# Designing an antibody against an archaeal YhbY family protein

The surface in question belongs to an archaeal YhbY family RNA-binding protein and spans two helices, neighbouring loops and part of a strand.

Target: MPKKPAPAPLSHHQLEPALRIGKAGITEETIKKLTHILKKNKTVKVKFLASAIQDNKKQLAEQLADSTNTKIVHRVGFVVVLARKS

Starting antibody Fv: VH: QVQLQESGPGLVKPSETLSLTCTVSGGSVSDDLSSWGWIRQPPGKGLEWIGSIISAFFRSYNPSLKSRVTISVDTSKNQFSLKMNSMTAADTAVYYCARLVRPSRRRRRHWQYDDDDYWGQGTLVTVSS VL: QSALTQPPSVSGAPGQRVAISCTGSSANNLRRASVHWYQQLPRTAPKLLIYGNNKRPSGVPDRFSGSQSGTSASLVITGLQPEDEADYFCQSIVRRFFRLVFGTGTKVTVL

Folding the sequences together gives this model.
Amino acid sequence: MPKKPAPAPLSHHQLEPALRIGKAGITEETIKKLTHILKKNKTVKVKFLASAIQDNKKQLAEQLADSTNTKIVHRVGFVVVLARKS
Amino acid sequence: QVQLQESGPGLVKPSETLSLTCTVSGGSVSDDLSSWGWIRQPPGKGLEWIGSIISAFFRSYNPSLKSRVTISVDTSKNQFSLKMNSMTAADTAVYYCARLVRPSRRRRRHWQYDDDDYWGQGTLVTVSS
Amino acid sequence: QSALTQPPSVSGAPGQRVAISCTGSSANNLRRASVHWYQQLPRTAPKLLIYGNNKRPSGVPDRFSGSQSGTSASLVITGLQPEDEADYFCQSIVRRFFRLVFGTGTKVTVL
């Protein structure tokens, strides 16, 4: 039974975000879009635009991960990488 | 103790935009466990949820209203607001602001319920042609 | 969106038991949703009565109880008292989207 290859190293974090979250915030459409991307990809990179953040980046990332049933695998500055739970 | 008070016009002409503000005292609108919502009730009828802001950032709207509704927060004034475009007679209702209960979870990975809620007294908005 | 279905009215004599049903338009949503119940006395704002299907806030008497089974939820009032005469609303919460839906409301009359 062939094993899946290991996930790519952090070099994929240099790619453009799949989604940017701005002043309108996180909505149901945001959750649905991320969920759709995650059906086809193990991970997704999301960037919070500075205008949208008011000192709660960690909490927002955690809320987003909970809403998409994912885990946070990387969080630096305004960038969050979410991965499907096995 | 948290108290909420709605303010805004009681009379709106058809096709115009309703603008309401909820002023929060005894608590913070930016509380990371809080859900702040707008709910309306036409005279003699039931409650209709309009939309909510969670943690000052996550926004959720009633799908039947979302094309004409915006909810915003002003943390410096400790307020959150409702704008609703294209008002009609069917939008005549008492409008409430509220601090609503959220699903209970552990703080880091799960939401945690409040064990009570807080509502404003409500403000009647009449749409008159 | 579609409201949750409740009976328009129920009644009981003082001391009796009344039950109010709450049924979703989508069976899977209510099965996976948290259900809250609100009491609205005449000319007042609604007040939370039951949260998370079956939990009571501080100050709510234990004669009020909630349950969820399958695709429906229920509020039960035992030992019915005159001050329980009010409108009662269920509300579902879909945690994934933080979407809220109220029930159509039930008037409880104390005979």
């Amino acid at each position: 039974m062939p094993k899946k290859p290991a996930p790519a190293p952090l070099s994929h974090h240099q790619l453009e975000p799949a989604l940017r979250i701005g002043k309108a915030g996180i909505t149901e459409e945001t959750i649905k879009k991320l969920t759709h991307i995650l059906k086809k990809n193990k991970t997704v990179k999301v960037k919070f635009l500075a205008s949208a953040i008011q000192d709660n980046k960690k909490q927002l990332a955690e809320q987003l991960a909970d809403s998409t049933n994912t885990k946070i695998v990387h969080r630096v500055g305004f960038v969050v990488v979410l991965a499907r739970k096995s | 103790q948290v108290q909420l008070q709605e303010s805004g016009p009681g009379l709106v002409k058809p096709s115009e935009t309703l603008s309401l503000t909820c002023t929060v005292s005894g608590g913070s609108v930016s509380d990371d466990l809080s859900s702040w919502g707008w709910i309306r009730q036409p005279p003699g009828k039931g409650l209709e949820w309009i939309g909510s802001i969670i943690s000052a950032f996550f926004r959720s709207y009633n799908p039947s209203l979302k094309s004409r509704v915006t909810i915003s927060v002003d943390t410096s004034k400790n307020q959150f607001s409702l704008k609703m475009n294209s008002m009609t007679a069917a939008d005549t209702a008492v409008y409430y602001c509220a601090r609503l209960v959220r699903p209970s979870r552990r703080r880091r990975r799960h939401w945690q319920y409040d064990d009570d809620d807080y509502w404003g007294q409500g403000t009647l908005v009449t749409v008159s042609s | 969106q579609s409201a949750l279905t409740q009976p328009p009215s129920v009644s009981g004599a003082p001391g009796q038991r009344v039950a109010i049903s709450c049924t979703g338009s989508s069976a899977n949503n209510l099965r996976r949703a948290s259900v809250h119940w609100y009491q609205q006395l005449p000319r007042t704002a609604p007040k939370l009565l039951i949260y998370g299907n079956n939990k009571r806030p501080s100050g709510v008497p234990d004669r009020f109880s909630g349950s969820q089974s399958g695709t429906s939820a229920s509020l039960v009032i035992t030992g019915l008292q005159p001050e329980d005469e009010a409108d009662y609303f269920c509300q579902s919460i879909v945690r994934r989207f933080f979407r809220l839906v109220f029930g159509t409301g039930t008037k409880v009359t104390v005979l």

All structures and binding effects here are computed, not measured. H: and L: mark the antibody's heavy and light chains, each numbered sequentially; unprefixed residues belong to the target. Each round mutates, and is compared with, the best design so far. The starting design has no reliable binding pose.

## Round 1: H:Ser55→Phe and H:Trp111→Tyr

What do these aromatic replacements in CDR-H2 and CDR-H3 do?

Result: Predicted binding is essentially unchanged, and neither is kept. H:Phe55 rests against Gln59 and Gln63, while H:Tyr111 finds no lasting partner.

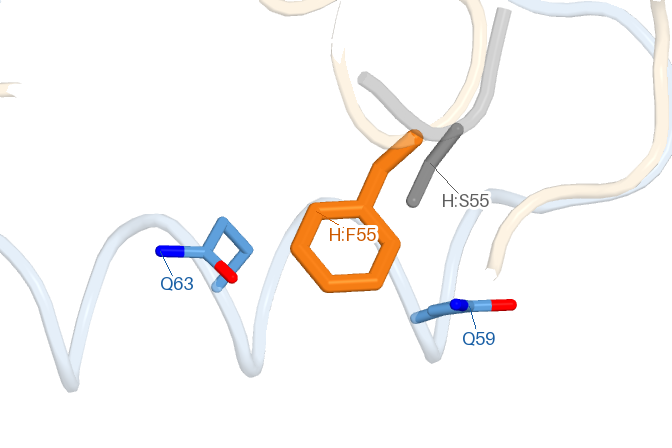
H:Ser55→Phe beside Gln59 and Gln63, with old side chains gray, new ones orange and target residues blue. In every panel, a dashed line is a polar contact in that particular model; the description keeps to bonds found in a majority of the models.

## Round 2: H:Arg59→Gly and L:Phe98→Arg

What if CDR-H2 loses an arginine and CDR-L3 gains one?

Result: Computed binding goes down. Neither design settles into a pose, so contacts cannot explain why.

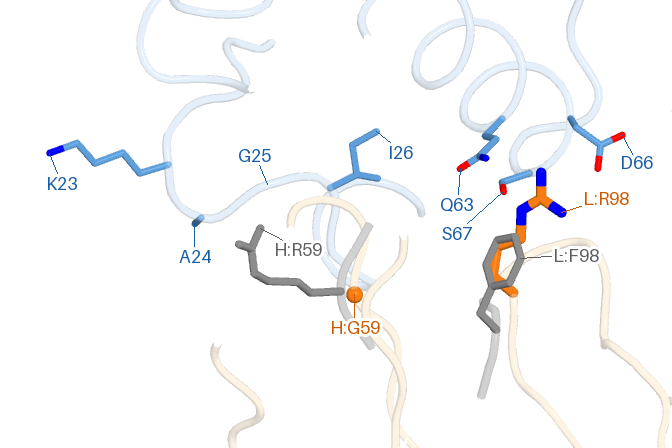
H:Arg59→Gly and L:Phe98→Arg, with Lys23 to Ile26, Gln63, Asp66 and Ser67.

## Round 3: H:Phe57→Ile and H:Phe58→Trp

How does reshaping two hydrophobic CDR-H2 residues fare?

Result: Predicted binding is improved, and both mutations are kept. A defined pose emerges. H:Ile57 nestles against Gly25, Ala52 and Leu60 and forms a backbone-to-backbone hydrogen bond with Ile26. H:Trp58 covers Ile26, Ile31, Gln63, Leu64 and Ser67. Together they probably fit this largely hydrophobic patch better.

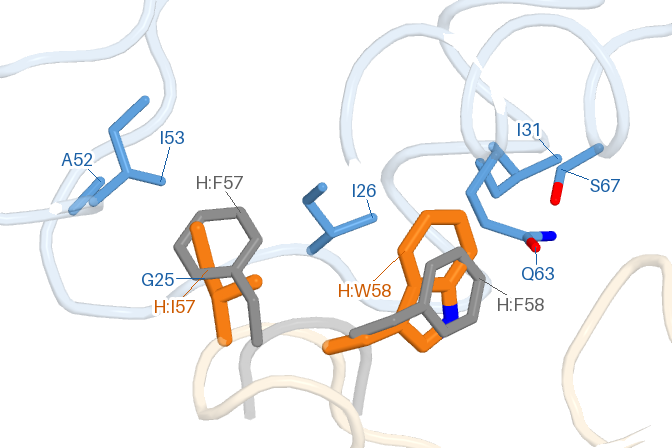
H:Phe57→Ile and H:Phe58→Trp, with Ile26, Ile31, Ala52 and Gln63.

## Round 4: H:Arg106→Asp and L:Arg96→Thr

What follows from replacing an arginine in each CDR3?

Result: Predicted binding is sharply reduced. The pose dissolves, and with it the packing of L:Arg96 on Ile31 and its hydrogen bonds to Thr35 and Ser67. H:Arg106 grazes Glu62 and Asp66, which would probably repel aspartate.

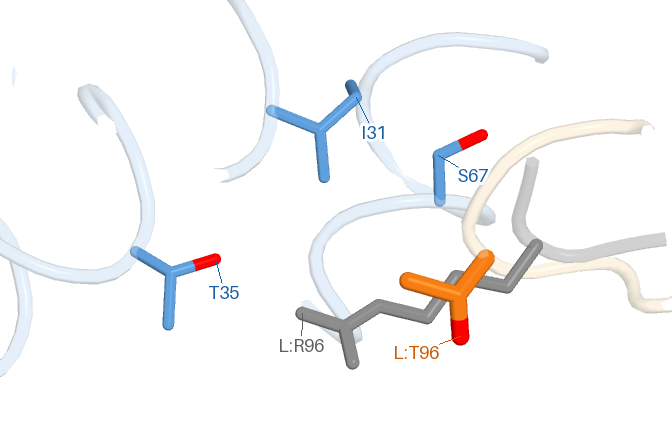
L:Arg96→Thr, with Ile31, Thr35 and Ser67.

## Round 5: H:Arg59→Glu and L:Arg96→Tyr

Can an acid and an aromatic stand in for arginines?

Result: The variant is predicted to bind far more weakly, with no dependable pose. Tyrosine may not reproduce the flexible reach of L:Arg96. H:Arg59 bonds to Ile26 through backbone atoms, which glutamate shares, so its part is unclear.

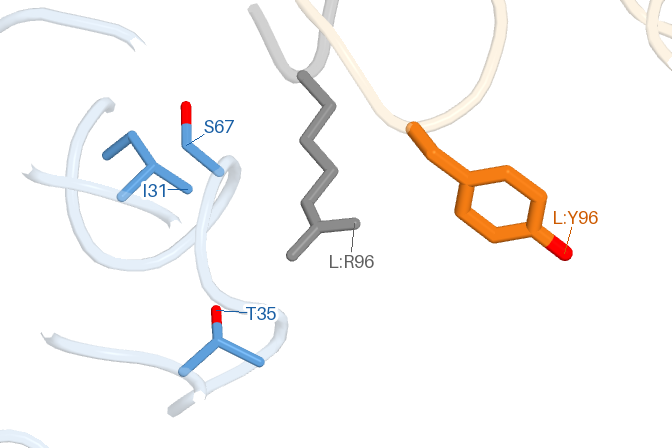
L:Arg96→Tyr overlaid on the earlier pose, with Ile31, Thr35 and Ser67.

## Round 6: H:Trp58→Glu and L:Phe97→Ala

What happens without these two aromatic rings?

Result: Computed binding drops steeply, and the pose is lost. Glutamate would bring charge into the hydrophobic patch under H:Trp58, while alanine lacks the ring that L:Phe97 lays against Glu28 and Ile31. Either could be responsible.

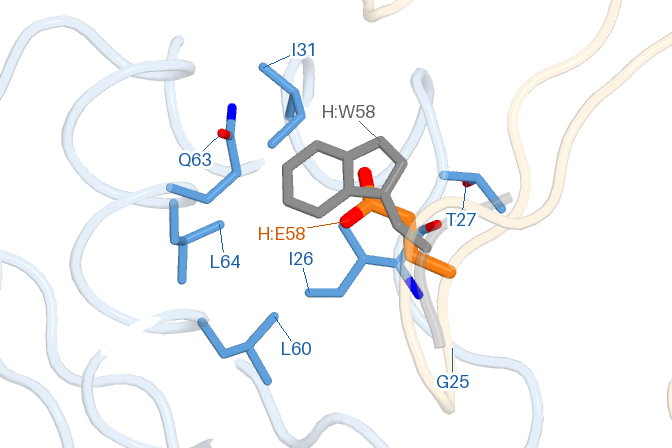
H:Trp58→Glu overlaid on the earlier pose, with Ile26, Ile31, Leu60 and Leu64.

## Round 7: H:Arg105→Lys and L:Phe98→Ser

How do a different base in CDR-H3 and a small polar residue in CDR-L3 fare?

Result: The design is predicted to bind much more tightly, and both are kept. L:Ser98 hydrogen-bonds to Gln63, where phenylalanine only packed. H:Lys105 brushes Gln59, whereas arginine had no stable contact. Elsewhere, H:Ser30 and H:Asp32 gain contacts with Lys57 and Gln59, and L:Arg96 loses its bond to Thr35. Neither mutation can be credited alone.

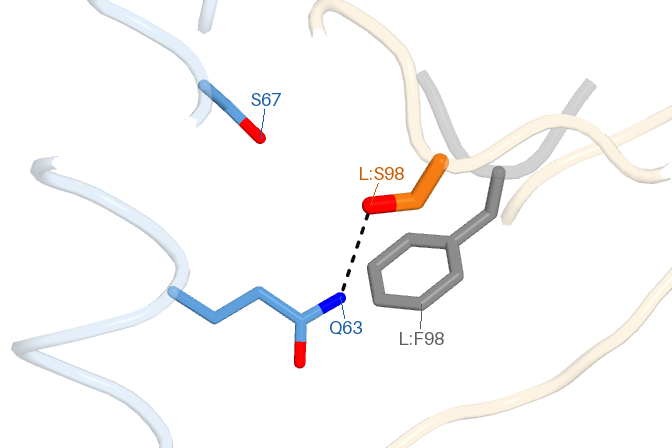
L:Phe98→Ser, with Gln63 and Ser67.

## Round 8: H:Arg106→His

Can histidine substitute for this CDR-H3 arginine?

Result: Predicted binding is greatly reduced, and no clear pose remains. H:Arg106 now forms a salt bridge with Asp66, despite the positive Lys85 nearby. Histidine, shorter and mostly neutral, probably cannot maintain it.

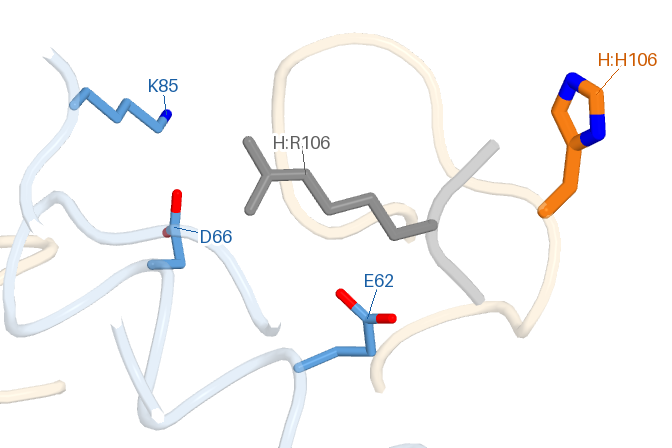
H:Arg106→His overlaid on the earlier pose, with Glu62, Asp66 and Lys85.

## Round 9: H:Asp31→Gly

Does this CDR-H1 side chain matter?

Result: Computed binding holds about level, and the mutation is not kept. Both residues only skim Lys57, suggesting that this acid contributes little.

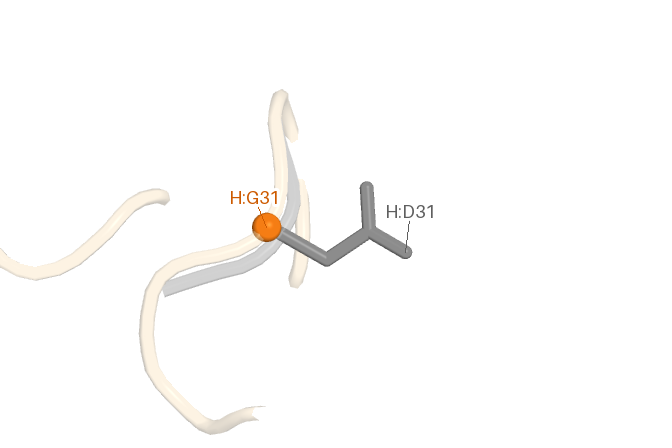
H:Asp31→Gly, with no target residue close enough to draw.

## Round 10: H:Trp58→Ile and L:Arg96→Asn

What do smaller residues of broadly similar polarity do here?

Result: Predicted binding falls heavily, leaving no settled pose. Isoleucine is hydrophobic but probably too small to cover the tryptophan's patch, which now includes Leu60. L:Arg96 makes only light contacts at this stage, but its replacement may also contribute.

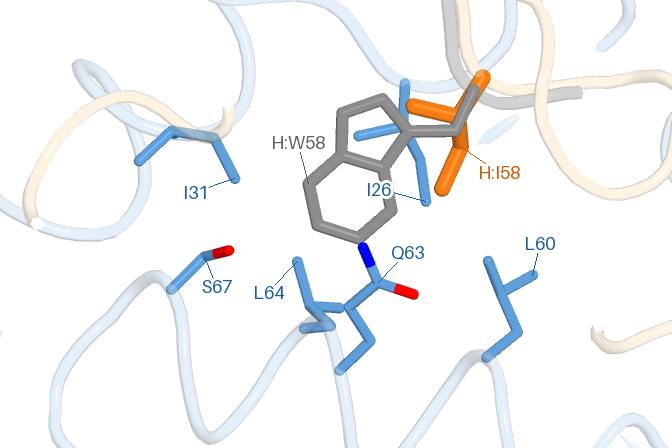
H:Trp58→Ile overlaid on the earlier pose, with Ile26, Ile31, Leu60 and Leu64.

## Round 11: H:Arg59→Tyr and L:Arg96→Gln

Can neutral hydrogen-bonding residues replace these arginines?

Result: Much weaker binding is predicted. H:Tyr59 keeps the backbone bond to Ile26 but loses the arginine's hydrogen bond to the Ala24 backbone. L:Gln96 still grazes Ile31 and Ser67, but no longer Lys32 or Thr35. CDR-H1 also gives up contacts with Lys57 and Gln59, and H:Asp32 lies against the like-charged Asp55.

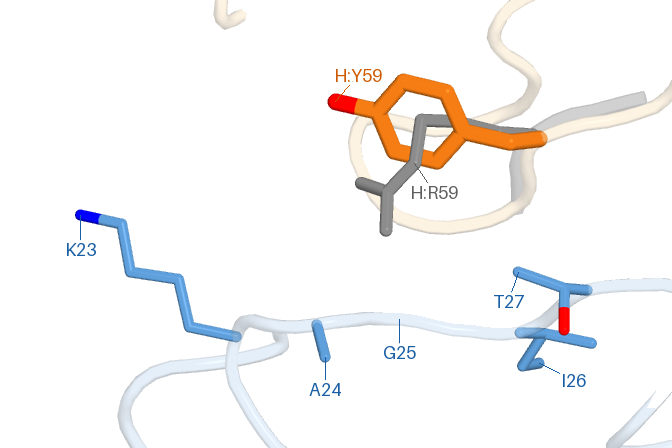
H:Arg59→Tyr, with Lys23 to Thr27.

## Round 12: H:Ser55→Asp and H:Trp111→Ile

What about an acid in CDR-H2 and a branched residue in CDR-H3?

Result: Computed binding goes far down, and the pose becomes uncertain. H:Trp111 packs against Glu62 and Gln63 and hydrogen-bonds to Asp66, a bond isoleucine's side chain cannot make. H:Ser55 lies beside Lys57 and Leu60, and the leucine may be a poor neighbour for a charge.

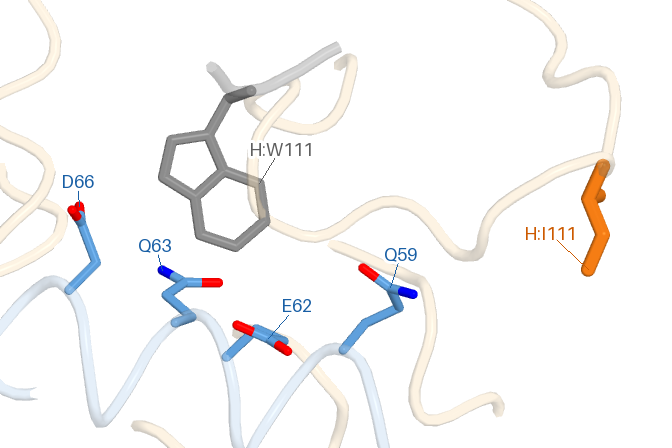
H:Trp111→Ile overlaid on the earlier pose, with Glu62, Gln63 and Asp66.

## Round 13: H:Asp32→His and H:Trp58→His

How does histidine fare in both CDR-H1 and CDR-H2?

Result: Predicted binding is strongly reduced, with no trustworthy pose. H:Asp32 hydrogen-bonds to the backbone of Lys58, Gln59 and Leu60 at the start of a helix, where exposed NH groups suit a small acid. Histidine probably serves poorly there, and offers less hydrophobic surface than H:Trp58.

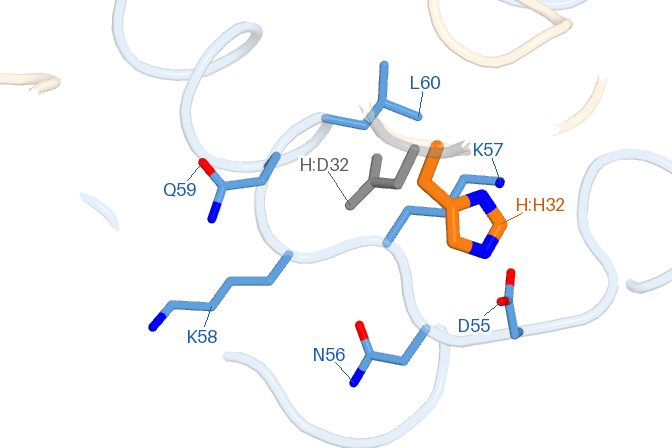
H:Asp32→His overlaid on the earlier pose, with Asp55 to Leu60.

## Round 14: L:Arg95→Thr and L:Arg99→Tyr

What if CDR-L3 sheds two positive charges?

Result: The variant is predicted to bind much more weakly. L:Thr95 loses the salt bridge to Asp66 and merely brushes Ser67. L:Tyr99 trades a salt bridge with Glu28 for a hydrogen bond. The pose shifts and CDR-H1 loses contacts, suggesting that these charge pairs help position the antibody.

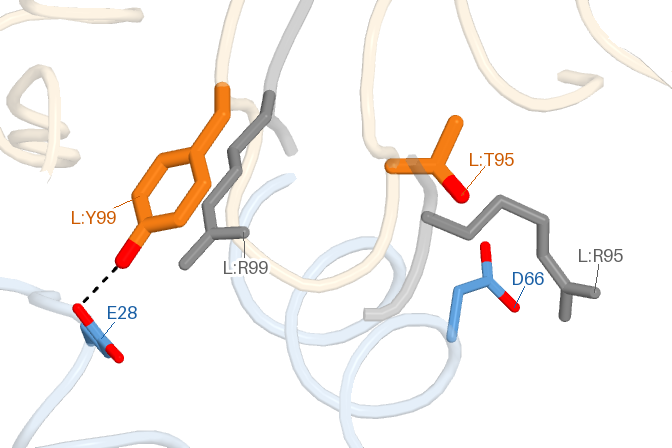
L:Arg95→Thr and L:Arg99→Tyr, with Glu28 and Asp66.

## Round 15: H:Arg59→Asn and H:Arg106→Lys

How do an amide and a lysine compare with these arginines?

Result: Computed binding goes down. H:Lys106 preserves the Asp66 salt bridge. H:Asn59 keeps the backbone bond to Ile26 but, like tyrosine, loses the bond to Ala24. That loss is a plausible cause, though lysine may contribute.

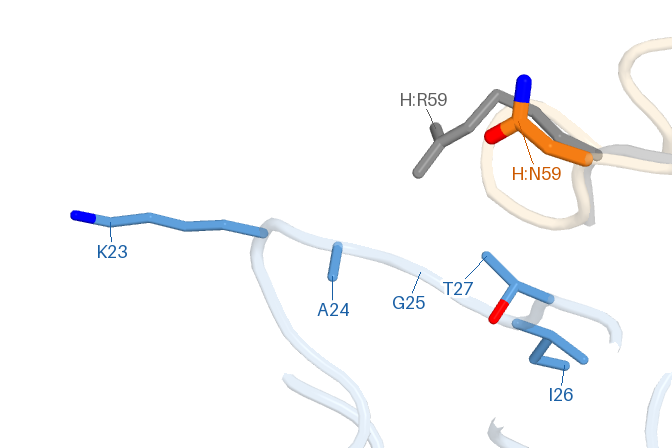
H:Arg59→Asn, with Lys23 to Thr27.

## Round 16: L:Ser98→Gly

What happens if this CDR-L3 position shrinks further?

Result: Predicted binding is greatly reduced, and the pose disappears. Glycine lacks the hydroxyl available for bonding to Gln63, and may also make the loop too flexible.

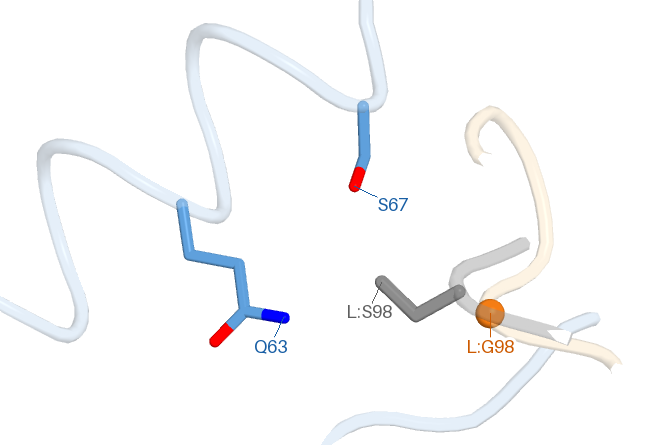
L:Ser98→Gly, with Gln63 and Ser67.

## Round 17: H:Leu33→Gly

What does removing this CDR-H1 side chain do?

Result: Computed binding goes up, and the mutation is kept. Leucine packs against Gln59, whereas H:Gly33 hydrogen-bonds to Gln63 through its backbone, perhaps because the loop can approach more closely. L:Ser98 loses its own bond to Gln63, so that bond alone may not explain round 16.

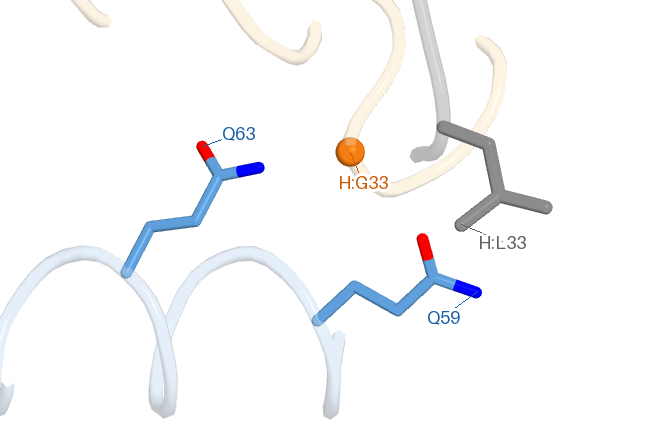
H:Leu33→Gly, with Gln59 and Gln63.

## The resulting design

The best design overall carries H:Leu33→Gly, H:Phe57→Ile, H:Phe58→Trp, H:Arg105→Lys and L:Phe98→Ser. It has a confidently modelled interface and is predicted to bind far more tightly than the start.

Final sequences: VH: QVQLQESGPGLVKPSETLSLTCTVSGGSVSDDGSSWGWIRQPPGKGLEWIGSIISAIWRSYNPSLKSRVTISVDTSKNQFSLKMNSMTAADTAVYYCARLVRPSKRRRRHWQYDDDDYWGQGTLVTVSS VL: QSALTQPPSVSGAPGQRVAISCTGSSANNLRRASVHWYQQLPRTAPKLLIYGNNKRPSGVPDRFSGSQSGTSASLVITGLQPEDEADYFCQSIVRRFSRLVFGTGTKVTVL

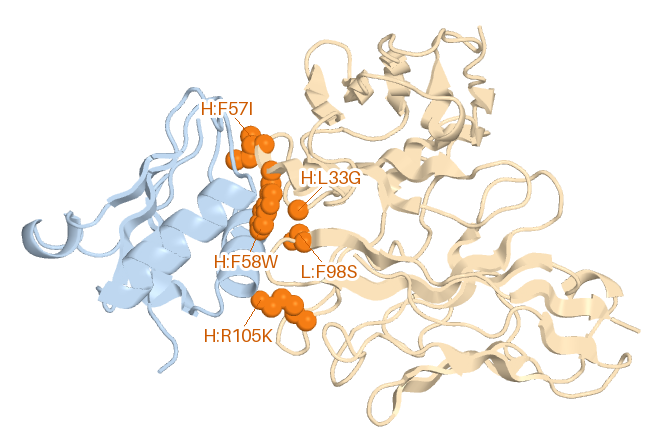
The final complex, with the target pale blue, the antibody pale orange and mutated side chains as orange spheres.

## What this target wants

The predictions favor a hydrophobic centre: branched H:Ile57 against Phe48, Ala52, Ile53 and Leu60, broad H:Trp58 across Ile26, Ile31 and Leu64, and aromatic L:Phe97 beside Ile31.

Around it, they favor backbone pairing of CDR-H2 with Ile26, the long H:Arg59 reaching Ala24, and a small acid at H:Asp32 capping the helix at Lys58 to Leu60. Near Gln63, they favor glycine at H:33 and serine at L:98. Positive residues suit the acids: L:Arg95 and framework H:Lys66 pair with Asp66 and Glu28 in the final model, as H:Arg106 and L:Arg99 do earlier.

The predictions argue against histidine at H:106 and glycine at L:98. Replacing H:Trp58, H:Arg59 or L:Arg96, or putting isoleucine at H:111, also looks unfavorable, although those mutations only ever appear in pairs.